Substitutions in a minibinder modelled against bacterial alcohol dehydrogenase 2

The starting design is a 67-residue minibinder whose third helix lies across a largely nonpolar, helical surface of bacterial alcohol dehydrogenase 2. All structures here are predicted, and every binding outcome is computed from them rather than measured.

Target sequence: MAFNNASLGYVHAIAHQYGGYYNLPHGVCNAILLPAVQEFNAKVAAKQLKDCAKFMGVDVSGMSDDEGAAACIAAIRKLSADVNIPKGFTELGAKEEDFDILATNALKDACGATNPIQATHDEIKAILAKVM

Starting binder sequence: FNFDFDDLSPETLRKLRELFKPYKENGDDDDADELVKKVKDILRDDGFKVSDDEAALAAAILFLMLA

Folding the sequences together gives this model.
Amino acid sequence: MAFNNASLGYVHAIAHQYGGYYNLPHGVCNAILLPAVQEFNAKVAAKQLKDCAKFMGVDVSGMSDDEGAAACIAAIRKLSADVNIPKGFTELGAKEEDFDILATNALKDACGATNPIQATHDEIKAILAKVM
Amino acid sequence: FNFDFDDLSPETLRKLRELFKPYKENGDDDDADELVKKVKDILRDDGFKVSDDEAALAAAILFLMLA
């Protein structure tokens, strides 16, 4: 049964591909992808990331939207480390030779339609490289 | 951190959207620890046991991923 939330974006679309291709837990895949995908999204969604930083308890007063977005991503990376999320997919068996098919299939996933900015195949592969 | 967000029930997703809505509209709440506790409770009611730190990470993921 497909997850039915409209705003899952590329975090979920790419996580589906890692989970299916390498038989990896979906929650772990989402957590690994979150900061890298949100760095990409920050180009157009910095305000939303700043709002998430506030939600996480970061004092964002006096920050620009870009500063708040960076604070959000840093907070996410710290939480991920604190709960022992793997730093990347290499240790989980992912290989660069698979990037073409992972990116192609991620772009076919309906969840990506709700990502705040649409990515090219090359931009998806750049995200995959960042989460190795 | 080993639960699958795809396994969250529709009722749990509805509760989370209602919880996040005021923060997405204004982005202003000084009670982050209380919000994490509410996310933890909602997840526990759906059968997901998480620590406080795991709940904080799940809350960030869900906040950014849910409309």

Along the binder's third helix, A56 and L57 rest on target L79, I61 on target A31 and L34, and L64 on target Q38, L49 and C52. Binder F20, Y23, L35, A59 and F63 gather around target F55, while D6 in the N-terminal loop hydrogen-bonds to target H12 and H16. Each mutant is made from, and compared with, the best design so far, called the parent sequence.

(1) A56K+L57F+F63M is expected to weaken the complex. In the parent, A56 and L57 cover target L79, and F63 lies against target D51, C52 and F55. The mutant has no reliable pose. Added charge and bulk beside the leucine could be responsible, as could the missing aromatic ring.

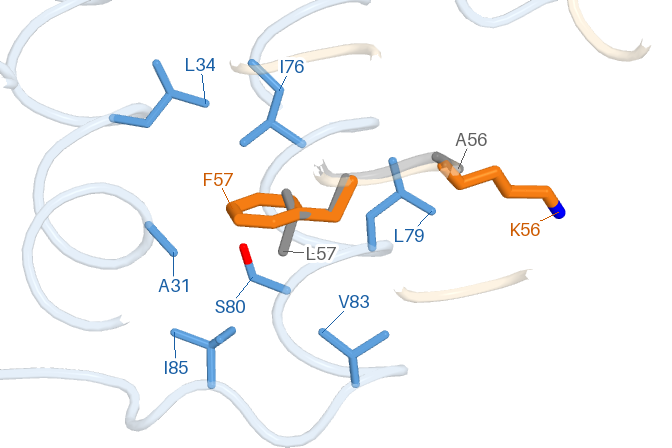
L57F and A56K, laid onto the parent's pose near target L79, V83 and I85, with old side chains gray, new ones orange and target residues blue. Each close-up shows one of several predicted models, with close polar atoms joined by dashes; the description keeps to bonds found in a majority of the models.

(2) With D28I+M65S, the binder likely ranks alongside the parent sequence, which is retained. I28 packs against target D51, K54 and F55, where aspartate only grazed K54. S65, however, gives up methionine's packing on target L8 and H12 and its backbone hydrogen bond to that leucine. Gain and loss may cancel.

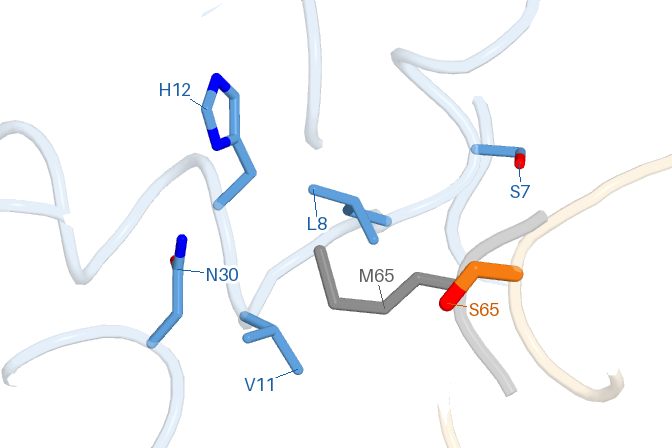
M65S beside target S7, L8 and H12.

(3) D4L+A56F+M65Y is predicted to bind far worse, and the model finds no settled placement. The replaced residues touched target H26, L79 and L8, respectively. A phenyl ring may not fit where alanine met the target, though the other mutations could contribute.

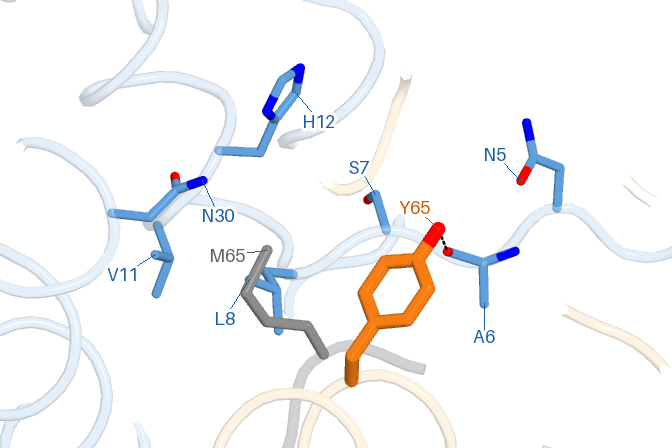
M65Y near target L8, V11 and H12.

(4) When it comes to R17S+F20N, predicted binding gets much worse, with no dependable pose. R17 had no consistent target contact, whereas F20 packed on target F55. Exchanging that aromatic partner for a small polar amide is the likelier cause.

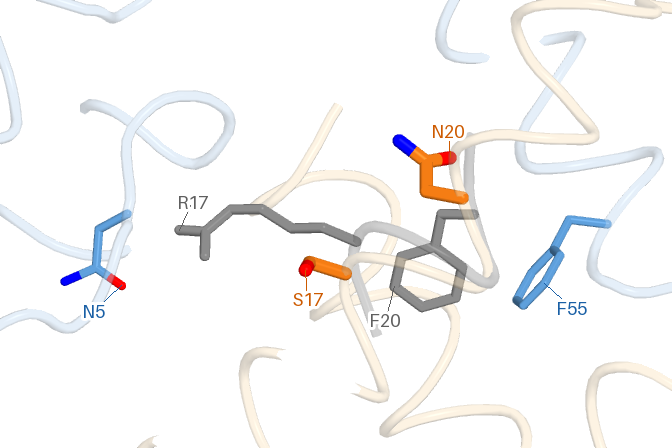
R17S and F20N with target N5 and F55.

(5) Set against the parent sequence, D4K+F20A+L64F is computed to be a far inferior binder. Alanine removes the ring that met target F55, phenylalanine may crowd leucine's site among target Q38, L49 and C52, and lysine reverses the charge beside target H26. Without a trustworthy pose, these effects cannot be separated.

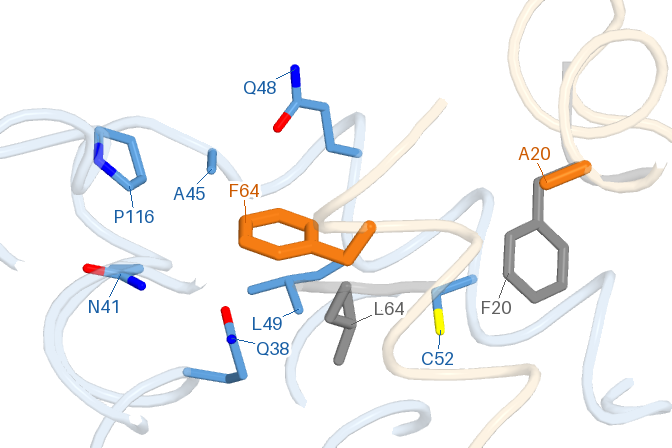
L64F and F20A, with target Q38, L49 and C52 among the residues drawn.

(6) If L64D+M65L is tested, it should come out far behind the parent sequence. The complex cannot be modelled with confidence. Leucine keeps position 65 nonpolar, but aspartate would put a charge against target L49 and C52, where shedding its water is probably costly.

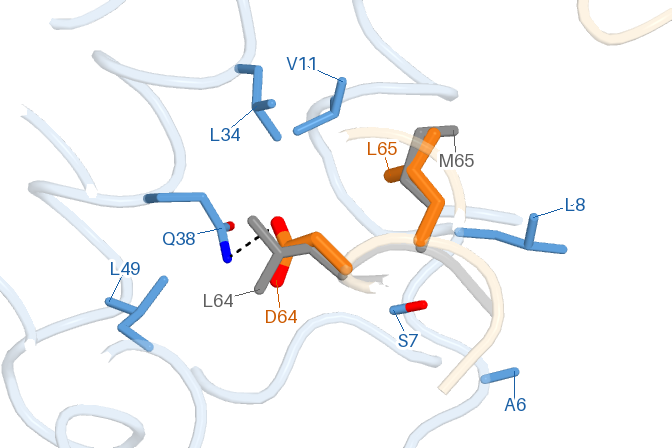
L64D and M65L near target L8, L34, Q38 and L49.

(7) Y23N+D28Q is expected to loosen the complex. N23 loses tyrosine's packing on target F55, and Q28 loses aspartate's marginal touch on target K54. Binder I61 also parts from target A31, and M65 from target H12, suggesting that the disturbance spreads.

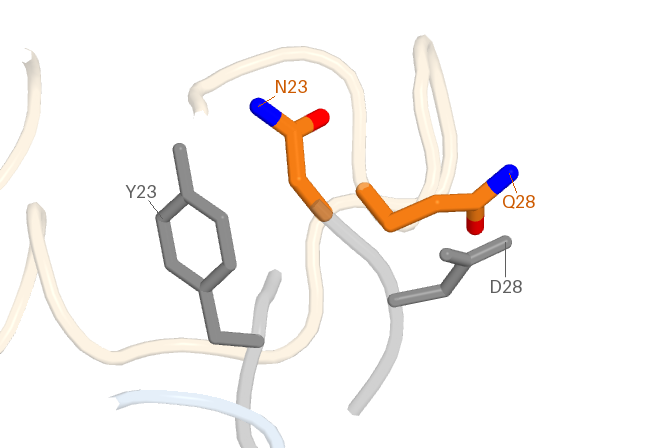
Y23N and D28Q, with the old binder laid onto the new pose and no target residue close enough to draw.

(8) With D6E+R17A, the binder likely ranks below the parent sequence. The longer E6 keeps the hydrogen bond to target H16, but trades the one to target H12 for packing on target H12 and H26. Neither residue at position 17 steadily touches the target, so any cost there would be indirect.

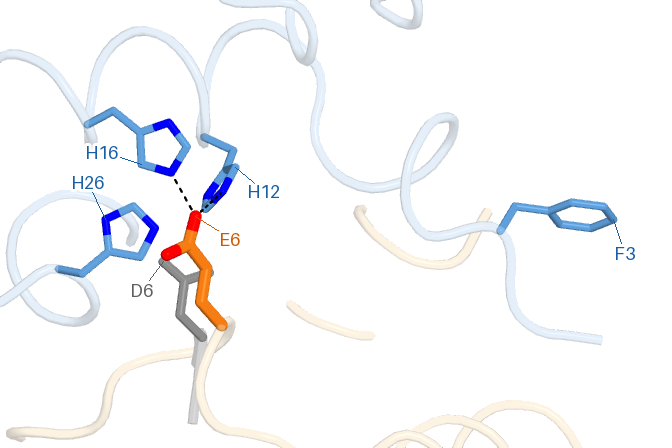
D6E among target H12, H16 and H26.

(9) As for D4S+I61M, the binder ends up with better predicted binding. S4 withdraws somewhat from target H26, while M61 keeps target L34 and reaches target N30 in place of A31. Binder F5 gains target L8, and M65 gains target L34. Flexible, unbranched methionine may let the helix seat better, although serine could share the credit. This mutant becomes the parent sequence.

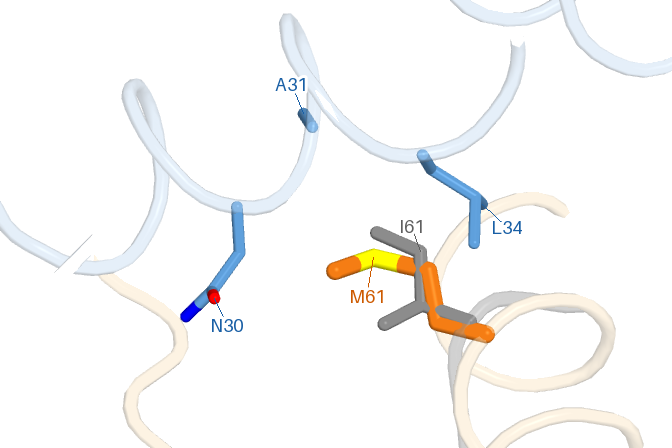
I61M against target N30, A31 and L34.

(10) For F3E+L57K, modelled binding gets far worse, and no convincing pose emerges. Binder F3 made a backbone hydrogen bond to target G27, and L57 packed on target L79 and I85. Both become charged, and lysine seems especially ill suited to that aliphatic patch.

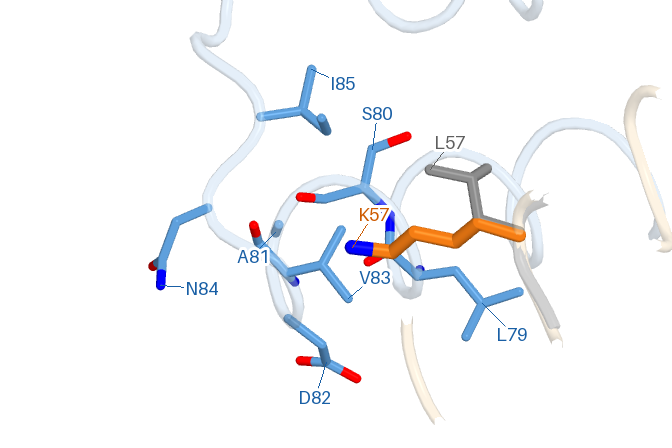
L57K, laid onto the parent's pose near target L79, V83 and I85.

(11) Compared with the parent sequence, D6E+L66F+A67Q is predicted to be the superior binder. D6 hydrogen-bonded to target H12, whereas E6 bonds to target H16 and packs on it and target M1. F66 has no steady target contact, and Q67 only brushes target A6 and Q48. Since D6E also appears in the less favorable mutant 8, its accompanying mutations or background probably matter. All three mutations are carried forward.

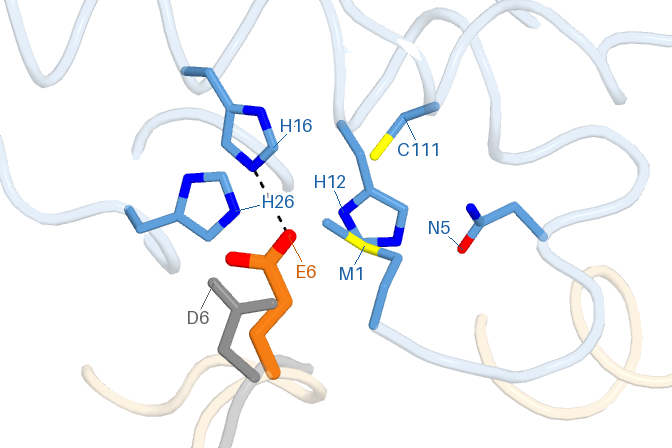
D6E near target M1, H12, H16 and H26.

(12) L19V+A59G should come out behind the parent sequence. Position 19 stays clear of the target, but glycine removes the methyl group that met target F55 and may also destabilize the helix. Binder A32 loses target F55 too, and E6 lets go of target H16.

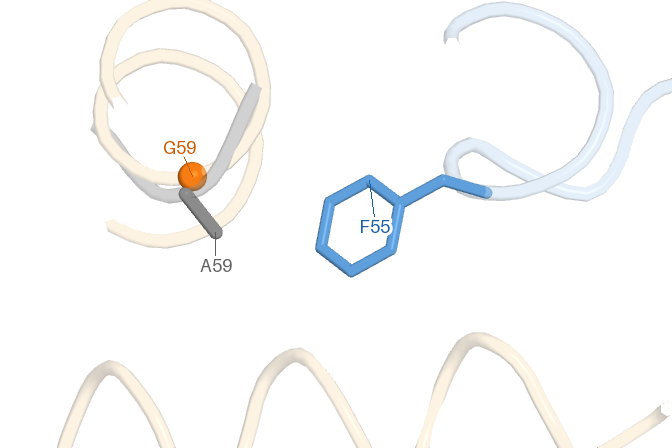
A59G next to target F55.

(13) L35S+D53S is expected to weaken the complex. S35 still meets target F55, though with less nonpolar surface to offer. S53 removes a like-charge pairing with target D82 but scarcely reaches target L79, on which aspartate packed. Any electrostatic relief seems insufficient to offset the smaller side chains.

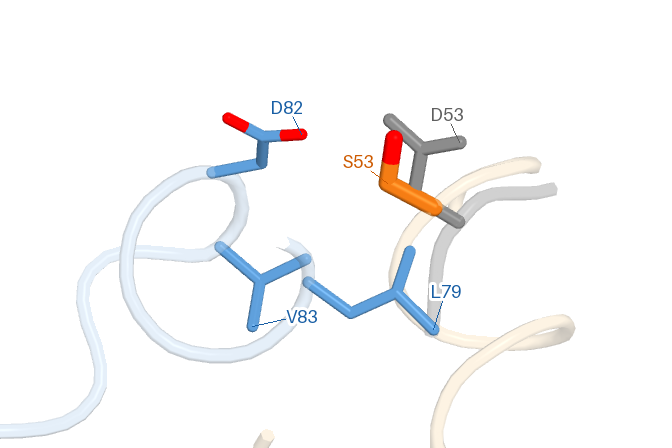
D53S beside target L79, D82 and V83.

(14) With K24L+M65H, the binder likely ranks above the parent sequence. H65 packs on target F3 and N5, where methionine lay against target N5 and L8. Binder F5 now meets target L8 and H12, and L13 regains target F3. Closer packing around the target's N-terminal loop may explain the gain, although L24, which has no steady target contact, could help indirectly. Both mutations enter the parent sequence.

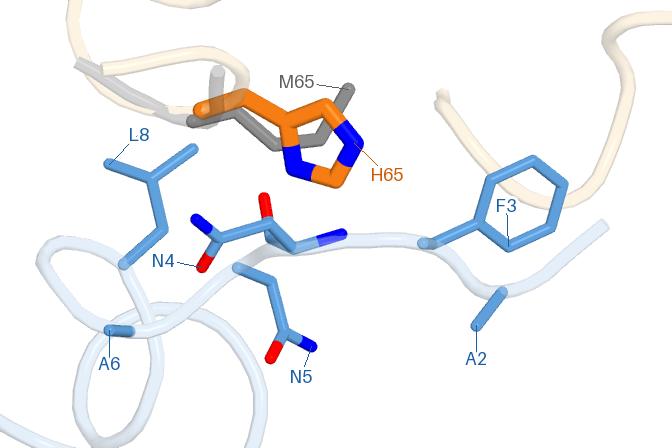
M65H near target F3, N5 and L8.

(15) As for F20V+A59G, the binder is predicted to end up binding worse. V20 still touches target F55, but G59 hardly does, and binder A32 loses it. As in mutant 12, thinner packing around this ring is a plausible cause, and a new hydrogen bond from binder N2 to the backbone of target G27 does not compensate.

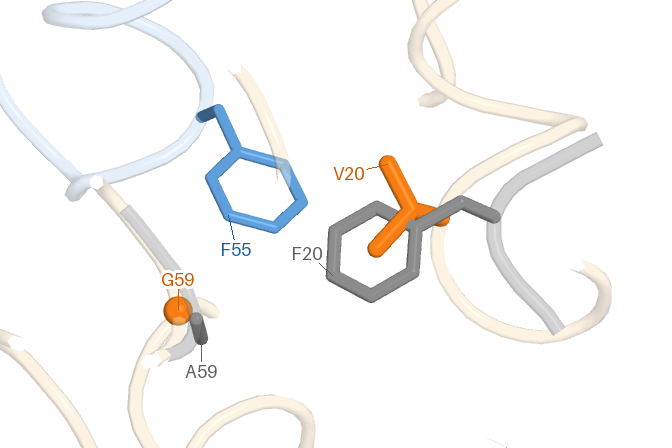
F20V and A59G around target F55.

(16) With E6Y+F20N+L57M, computed binding gets far worse, leaving no credible pose. Tyrosine removes the carboxylate that bonded to target H16 and H26, asparagine again replaces an aromatic partner of target F55, and methionine alters the side chain facing target L79 and I85. Any of these could contribute.

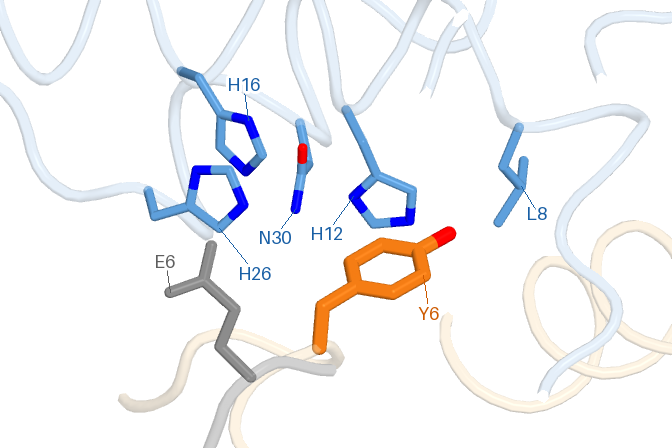
E6Y, laid onto the parent's pose near target H12, H16 and H26.

(17) Against the parent sequence, F20Y+L57V is predicted to bind far more poorly. Yet Y20 still packs on target F55, and V57 keeps target L79 and I85 while adding target V83. Binder D53 loses target L79, and D29 gains target K54. These modest shifts do not explain so large a drop.

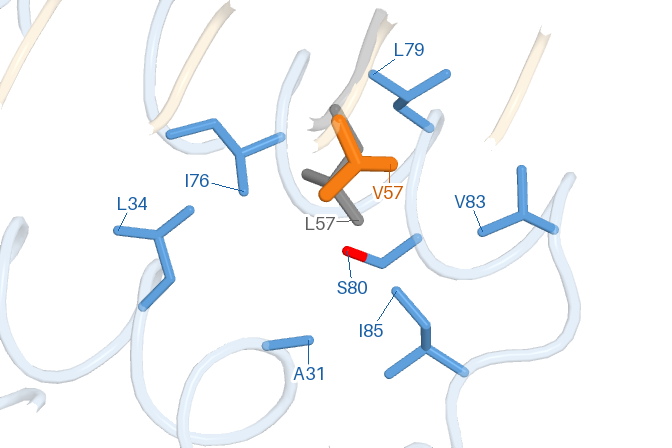
L57V among target L79, V83 and I85.

The best design overall is mutant 14, which carries D4S+D6E+K24L+I61M+M65H+L66F+A67Q. It has a confidently modelled interface and is predicted to bind far better than the starting design.

Final binder sequence: FNFSFEDLSPETLRKLRELFKPYLENGDDDDADELVKKVKDILRDDGFKVSDDEAALAAAMLFLHFQ

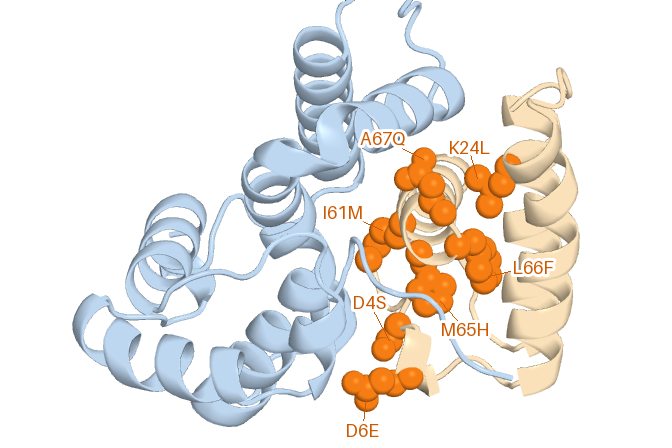
The final complex, with the target pale blue, the binder pale orange and side chains that differ from the start as orange spheres.

The predictions favor a largely nonpolar binder face, with the caveat that no mutation was tried alone. Target F55 is best surrounded by aromatic F20, Y23 and F63, together with L35 and the small A32 and A59. Target L79 and I85 suit the compact pairing of binder A56 and L57, and every mutant replacing L57 or F20 fares worse, even with conservative substitutions. Leucine is favored at binder position 64, against target L8, Q38 and C52, and methionine at 61, against target N30 and L34.

At the edges, the preferred design places an acidic side chain at position 6 toward the target's histidines, H65 against target F3 and N5, and Q67 within hydrogen-bonding reach of target N4 and the backbone of target Q48. The predictions argue against charge at binder positions 57 and 64, bulk at 56, glycine at 59, and smaller or more polar replacements for the residues enclosing target F55.